# Mutational analysis of a minibinder against a YceI family protein

The target was a YceI family protein from Comamonadaceae.

Target sequence: MTQTLALLSAAALGCSLAPAAWAQQNLLAQHSRIEFTFEQLGVPVTGHFKAFEGEIALKLDELPASRLRLDVDTGSATLGDAQTDAELRKAAWFDTAAFPKARFALDKLQATGKNEYQAHGTLTIKNISHPVQAPVRLEAANGHAMARGSFTIERLSYQVGSGEWSDTSVVANPVRVQFQLAIEGLNPAQ

Starting binder sequence: SEEEEKKEAYIDMLNWLITFLEKLIKRLKKLMEDGDGNSEEIEKRIKHIEKVIKKIEEILEFLQ

All structures and binding outcomes described here were computational predictions, and none was tested by experiment.

## 1. Mutant Y10E

Tyr10, on the binder's first helix, lightly brushed target residues Glu164, Asp167 and Val170. In the Y10E mutant, predicted recognition of the target was poorer, and the starting design remained the incumbent, the best design so far. The mutant could not be placed reliably on the target. A glutamate beside two acidic target residues would probably have been repelled.

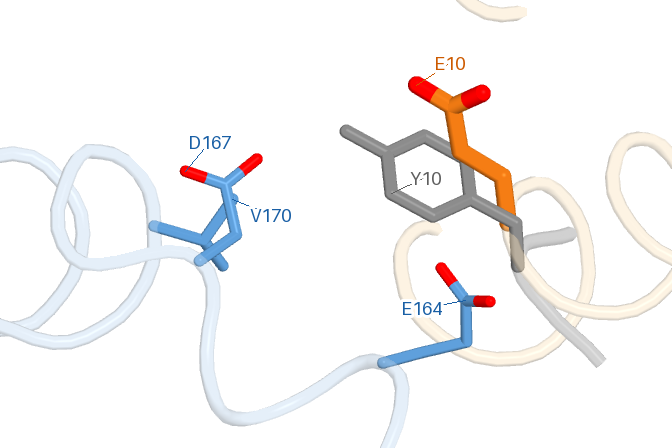
Y10E beside target Glu164, Asp167 and Val170, with the old side chain in gray, the new one in orange and target residues in blue. Here and below, any dashes link polar atoms that lie close in one sampled model; the text counts only contacts that most of the models share.

## 2. Mutant I56K

Ile56, on the binder's second helix, rested against target Leu41. The I56K mutant was expected to bind more weakly than the incumbent and was discarded. No dependable binding geometry emerged, plausibly because a charged amine was a poor partner for a leucine previously covered by hydrocarbon.

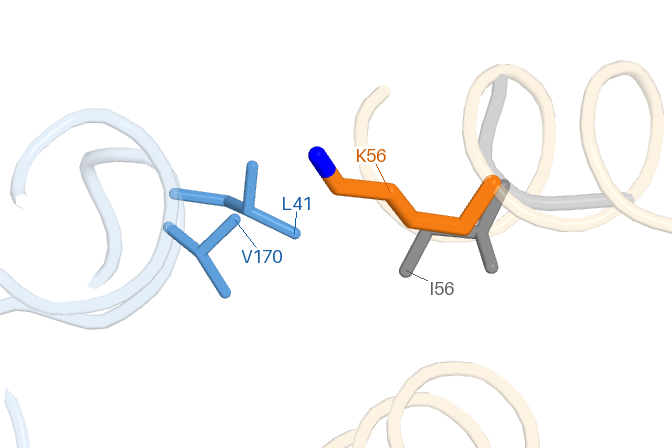
I56K, superimposed on the earlier design's pose, with target Leu41 and Val170.

## 3. Mutant I18K/R27K

Binder Ile18 had no persistent contact with the target, whereas Arg27 hydrogen-bonded to the backbone of target Leu79. When I18K and R27K were tried together, modelled binding held steady, and neither was carried forward. Lys18 likewise made no lasting contact, and Lys27 bonded to the backbone of target Gly80. This loop apparently accepted either long, basic donor.

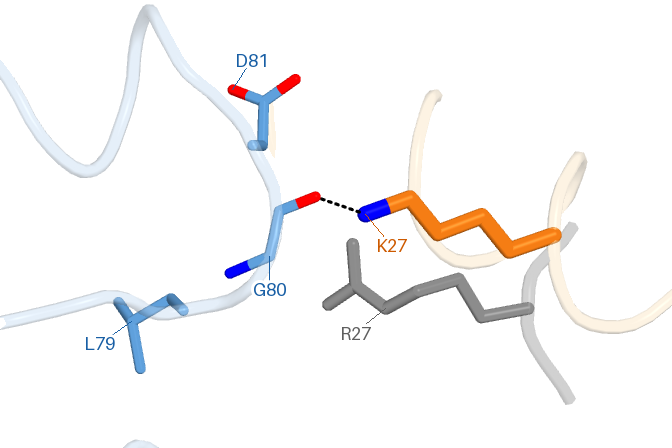
R27K with target Leu79, Gly80 and Asp81.

## 4. Mutant M13K

Met13, on the binder's first helix, lay against target Glu164, Trp165 and Val170. M13K counted as a loss for predicted binding, so methionine stayed. The mutant's placement was uncertain. Although lysine might have paired with the glutamate, the target's tryptophan and valine probably made this site better suited to a flexible, nonpolar side chain.

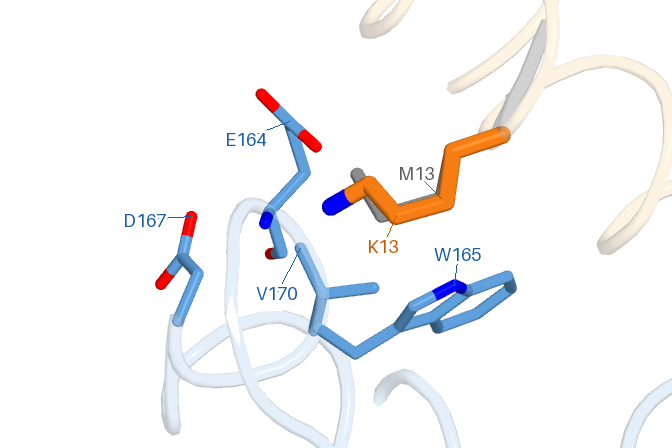
M13K, superimposed on the earlier design's pose, with target Glu164, Trp165, Asp167 and Val170.

## 5. Mutant T19D/R27H/I49L

Binder Thr19 grazed target Gln83, Arg27 bonded to the backbone of target Leu79, and Ile49 on the second helix contacted target Val43. In the mutant combining T19D, R27H and I49L, predicted recognition was poorer, and the incumbent stood. No reliable complex was obtained, and no single mutation could be blamed. An added negative charge near an acidic surface, histidine's shorter reach and leucine's different branching were all possible causes.

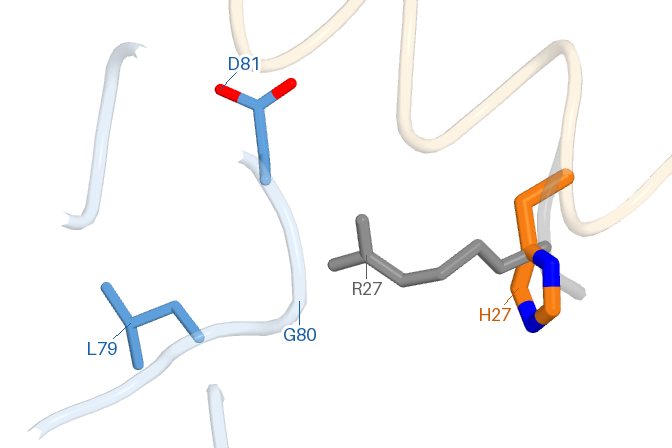
R27H with target Leu79, Gly80 and Asp81.

## 6. Mutant Y10F

Y10F removed only the hydroxyl of binder Tyr10, which skimmed target Glu164, Asp167 and Val170. This mutant was expected to bind more weakly than the incumbent and was set aside. Its position on the target was unresolved. Together with Y10E, the result suggested that this acidic neighbourhood preferred a hydrogen-bond donor to either a bare ring or a carboxylate.

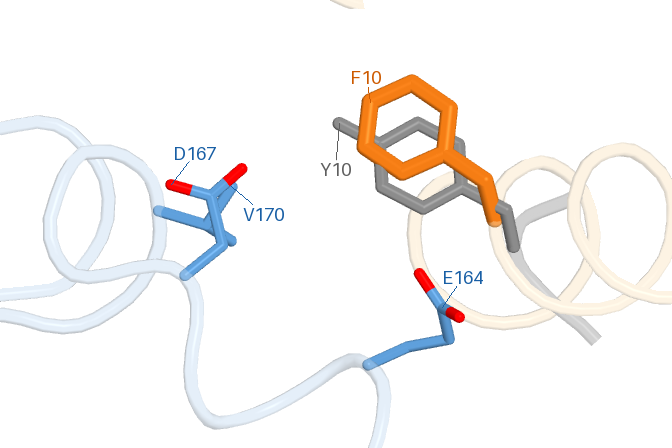
Y10F with target Glu164, Asp167 and Val170.

## 7. Mutant L17V/R27W/R45W

Binder Leu17 sat against target Gln40 and Trp165, Arg27 bonded to the backbone of target Leu79, and Arg45 only just reached target Pro44. With L17V, R27W and R45W combined, modelled binding was about unchanged, and the incumbent was kept.

Val17 preserved the leucine's partners and Trp45 settled against target Pro44, but Trp27 made no stable contact, and binder Phe20 drew away from target Gln40. Gains and losses may have cancelled.

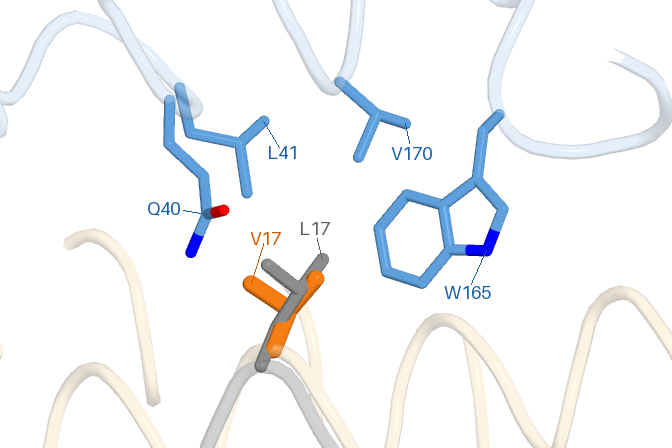
L17V with target Gln40, Leu41, Trp165 and Val170.

## 8. Mutant R45Y

Arg45, on the binder's second helix, made only marginal contact with target Pro44. R45Y was a gain for predicted binding, and the mutant became the incumbent.

Tyr45 lay against target Val43 and Pro44 and hydrogen-bonded to the proline's backbone. Binder His48 now contacted target Gly42 and Val43 and bonded to the glycine's backbone, although binder Leu21 loosened from that valine. Tyrosine probably suited this strand because its ring could cover nonpolar side chains while its hydroxyl satisfied an exposed backbone carbonyl.

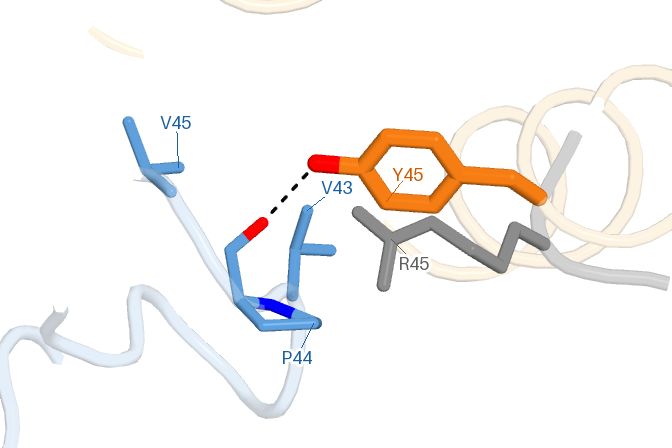
R45Y with target Val43, Pro44 and Val45.

## 9. Mutant F20R/K23L

Binder Phe20 nestled among target Gln40, Val45, Leu79 and Thr84, while Lys23 formed a salt bridge with target Asp81 and a hydrogen bond with target Gln83. In the F20R/K23L mutant, predicted recognition was far poorer, and both mutations were dropped. No trustworthy arrangement was found. The pair put a charge into a largely nonpolar site and removed one from a polar site, and either mismatch could have been responsible.

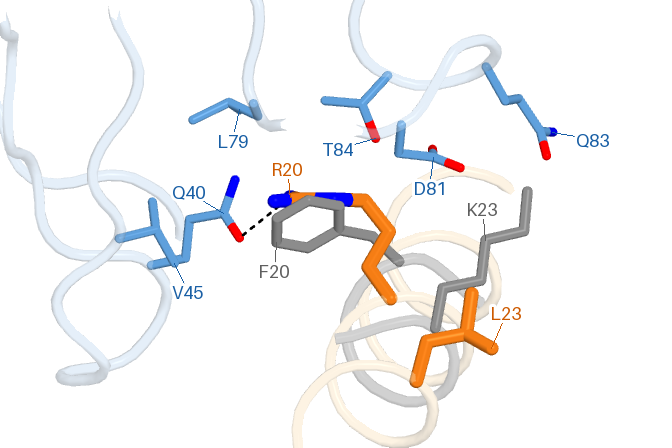
F20R and K23L with target Gln40, Val45, Leu79, Asp81, Gln83 and Thr84.

## 10. Mutant A9R/Y10K/W16F

In the incumbent, Ala9 scarcely reached target Glu164, Tyr10 now hydrogen-bonded to target Asp167, and Trp16 pressed against target Thr84, Glu87 and Trp165. The mutant carrying A9R, Y10K and W16F was expected to bind more tightly, and all three mutations joined R45Y in the new incumbent.

Arg9 formed a salt bridge with target Glu164, which Lys10 touched lightly. Phe16 fitted against target Gln83, Glu87 and Trp165, and binder Arg27 gained a bond to the backbone of target Gly80. Positive charge facing an acidic patch plausibly helped, as might the smaller ring, but their contributions were not separated.

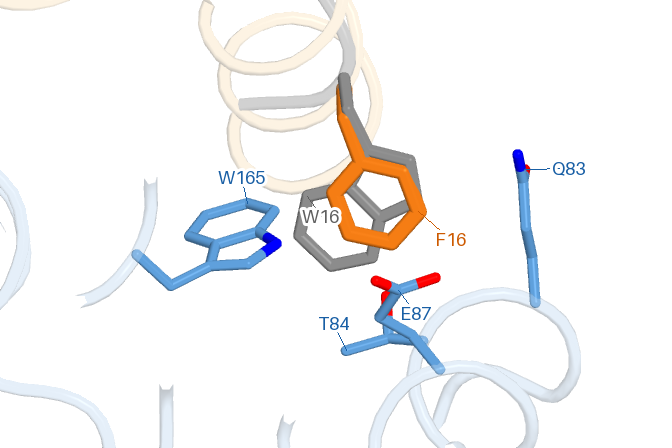
W16F with target Gln83, Thr84, Glu87 and Trp165.

## 11. Mutant F20S/Y45S

Binder Phe20 occupied the site formed by target Gln40, Val45, Leu79 and Thr84, and Tyr45 engaged target Val43 and Pro44. When F20S and Y45S were tried, modelled binding fell sharply, so both rings were retained.

Ser20 merely grazed target Gln40 and Thr84, and Ser45 had no lasting contact. Binder Arg27 and His48 lost their backbone bonds to target Gly80 and Gly42, respectively, although binder Leu21 regained target Val43. Serine was presumably too small to replace the rings, though each position's share of the loss was unknown.

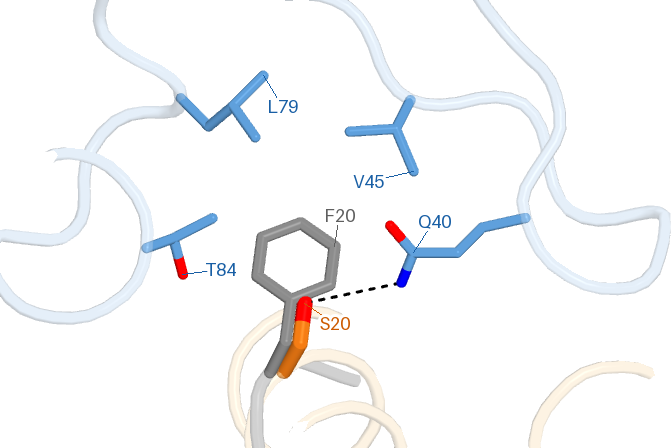
F20S with target Gln40, Val45, Leu79 and Thr84.

## 12. Mutant F16R

Binder Phe16 lay against target Gln83, Glu87 and Trp165. F16R amounted to a heavy loss for predicted binding and was rejected. Arg16 formed a salt bridge with target Glu87, but the ring's packing disappeared, as did the bridge between binder Arg9 and target Glu164. An ion pair was apparently no substitute for an aromatic surface beside the target's tryptophan.

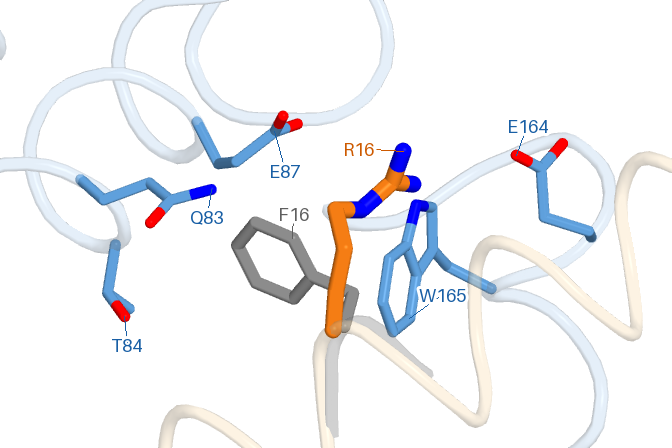
F16R with target Gln83, Thr84, Glu87, Glu164 and Trp165.

## 13. Mutant F16I/K23R

Binder Phe16 contacted target Gln83, Glu87 and Trp165, while Lys23 paired with target Asp81 and bonded to target Gln83. In the F16I/K23R mutant, predicted recognition was much poorer, and the incumbent was unchanged.

Arg23 reproduced the lysine's interactions, and Ile16 kept target Glu87 and Trp165 but lost Gln83. These modest differences did not explain so large a decline. Position 16 may have needed a flat ring, although F16I was not tested alone.

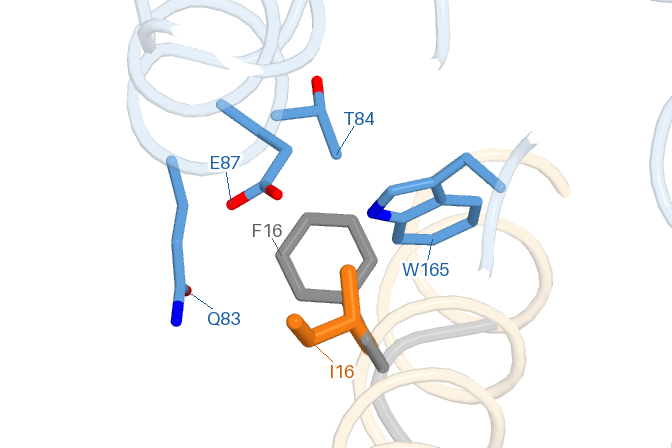
F16I with target Gln83, Thr84, Glu87 and Trp165.

## 14. Mutant R9Q/L17F

Binder Arg9 formed a salt bridge with target Glu164, and Leu17 rested on target Gln40 and Trp165. The R9Q/L17F mutant was expected to bind far more weakly than the incumbent and was not retained.

Gln9 hardly touched the glutamate. Phe17, however, reached target Gln40, Leu41, Trp165, Val170 and Val171, and binder Phe20 gained target Asp81. Broader contact thus did not ensure a better prediction. The lost salt bridge, crowding by the larger ring, or both may have outweighed it.

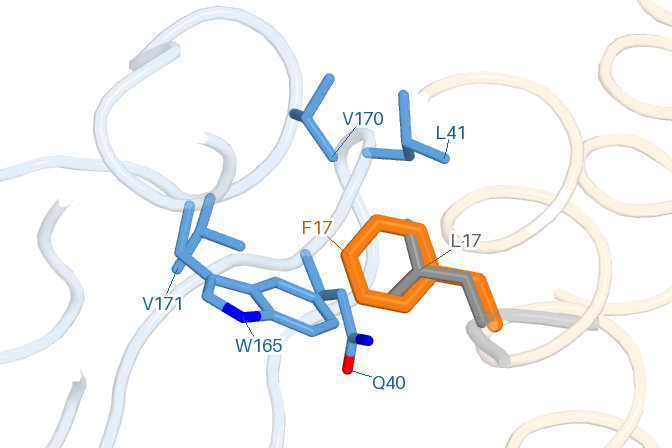
L17F with target Gln40, Leu41, Trp165, Val170 and Val171.

## 15. Mutant L17S

Binder Leu17, which adjoined target Gln40 and Trp165, was next mutated alone. With L17S, modelled binding dropped, and leucine was kept.

Ser17 hydrogen-bonded to target Gln40 and touched target Leu41 but no longer reached the tryptophan. Binder Leu21 regained target Val43, while binder Arg9 lost its salt bridge to target Glu164. The new hydrogen bond probably could not repay the loss of nonpolar packing, which valine had earlier preserved.

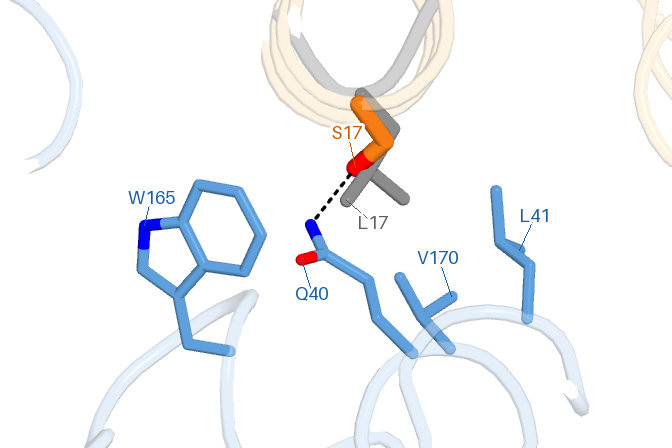
L17S with target Gln40, Leu41, Trp165 and Val170.

## 16. Mutant L21K/K23R

Binder Leu21 only skimmed target Val43, while Lys23 engaged target Asp81 and Gln83. Together, L21K and K23R represented a gain for predicted binding, and this mutant became the incumbent.

Lys21 lay along target Val43 and hydrogen-bonded to target Gln40. Arg23 kept the salt bridge to target Asp81 and rested against target Gln83. That aspartate also gained a bridge from binder Arg27 and contact with binder Phe20. Meanwhile, binder Tyr45, Ile49 and Val52 lost packing against target Pro44, Val43 and Leu41, respectively.

Lysine plausibly offered both a nonpolar stem and a donor tip, but neither mutation was isolated. The presence of K23R here also pointed to F16I as the likelier liability in mutant 13.

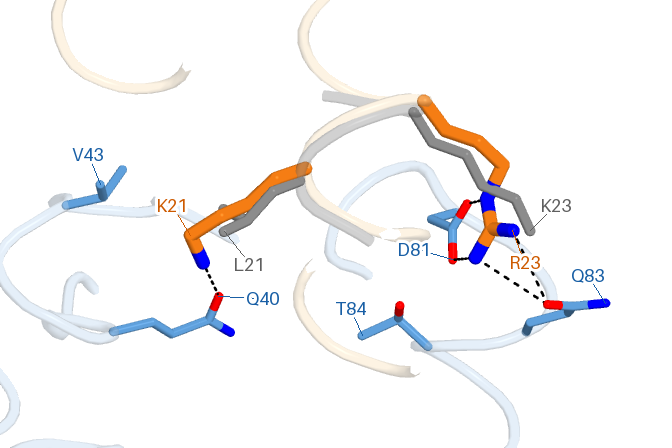
K23R and L21K with target Gln40, Val43, Asp81, Gln83 and Thr84.

## 17. Mutant K21Q

Binder Lys21 bonded to target Gln40 and leaned on target Val43. In the K21Q mutant, predicted recognition was far poorer, so lysine remained.

Gln21 made no persistent contact, and the binder shifted on the target. Its Met13 lost target Glu164, and its Leu17 lost target Gln40 and Trp165. Binder Lys10 gained a salt bridge to target Glu164, but binder Asp12 approached the like-charged target Glu87. The shorter, neutral glutamine may have offered neither lysine's reach nor leucine's hydrophobicity.

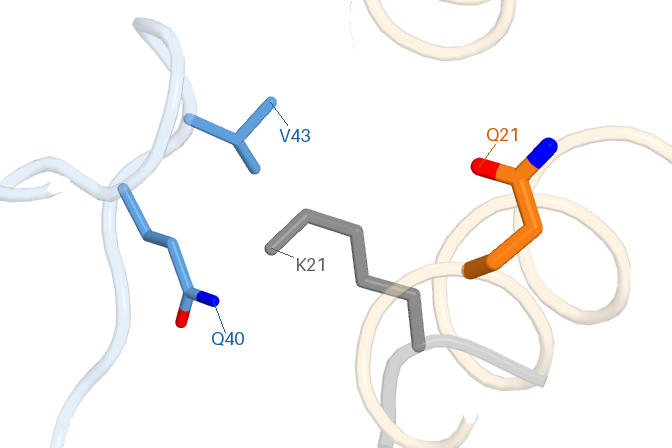
K21Q with target Gln40 and Val43.

## The final design and the target's preferences

The best design overall was mutant 16, which carried A9R, Y10K, W16F, L21K, K23R and R45Y. It was predicted to bind far better than the starting design, and its interface was modelled with confidence.

Final binder sequence: SEEEEKKERKIDMLNFLITFKERLIKRLKKLMEDGDGNSEEIEKYIKHIEKVIKKIEEILEFLQ

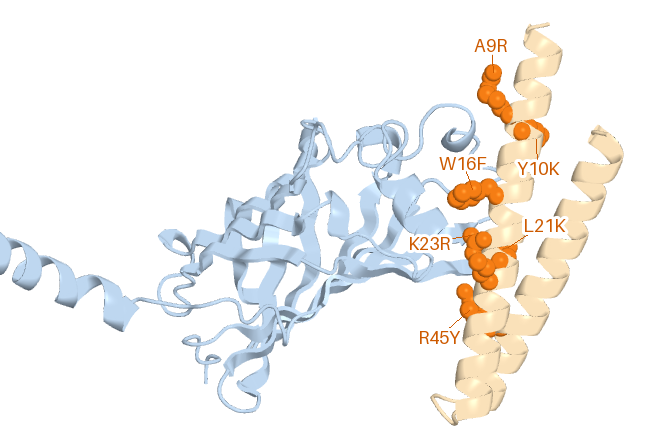
The final complex, with the target in pale blue, the binder in pale orange and side chains that differ from the start as orange spheres.

The predictions favored a nonpolar core on the binder's first helix. This comprised methionine at 13, an aromatic ring at 16 and a medium-sized aliphatic residue at 17, all around target Trp165, with phenylalanine at 20 against target Val45, Leu79 and Thr84.

Around that core, they favored designs with long, basic side chains: Arg9 and Lys10 near target Glu164, Lys21 reaching target Gln40 and Val43, and Arg23 and Arg27 at target Asp81. Position 27 appeared comparatively tolerant. On the second helix, the favored design used Tyr45 and His48 to bond to the target backbone at Pro44 and Gly42, with nonpolar Val52 and Ile56 covering target Val43 and Leu41.

The predictions disfavored positive charge at binder positions 13, 16 and 56, glutamate or phenylalanine at 10, serine at 17 and glutamine at 21. Combined mutants also cautioned, less conclusively, against removing the rings at 20 and 45, enlarging residue 17 or neutralizing residue 9.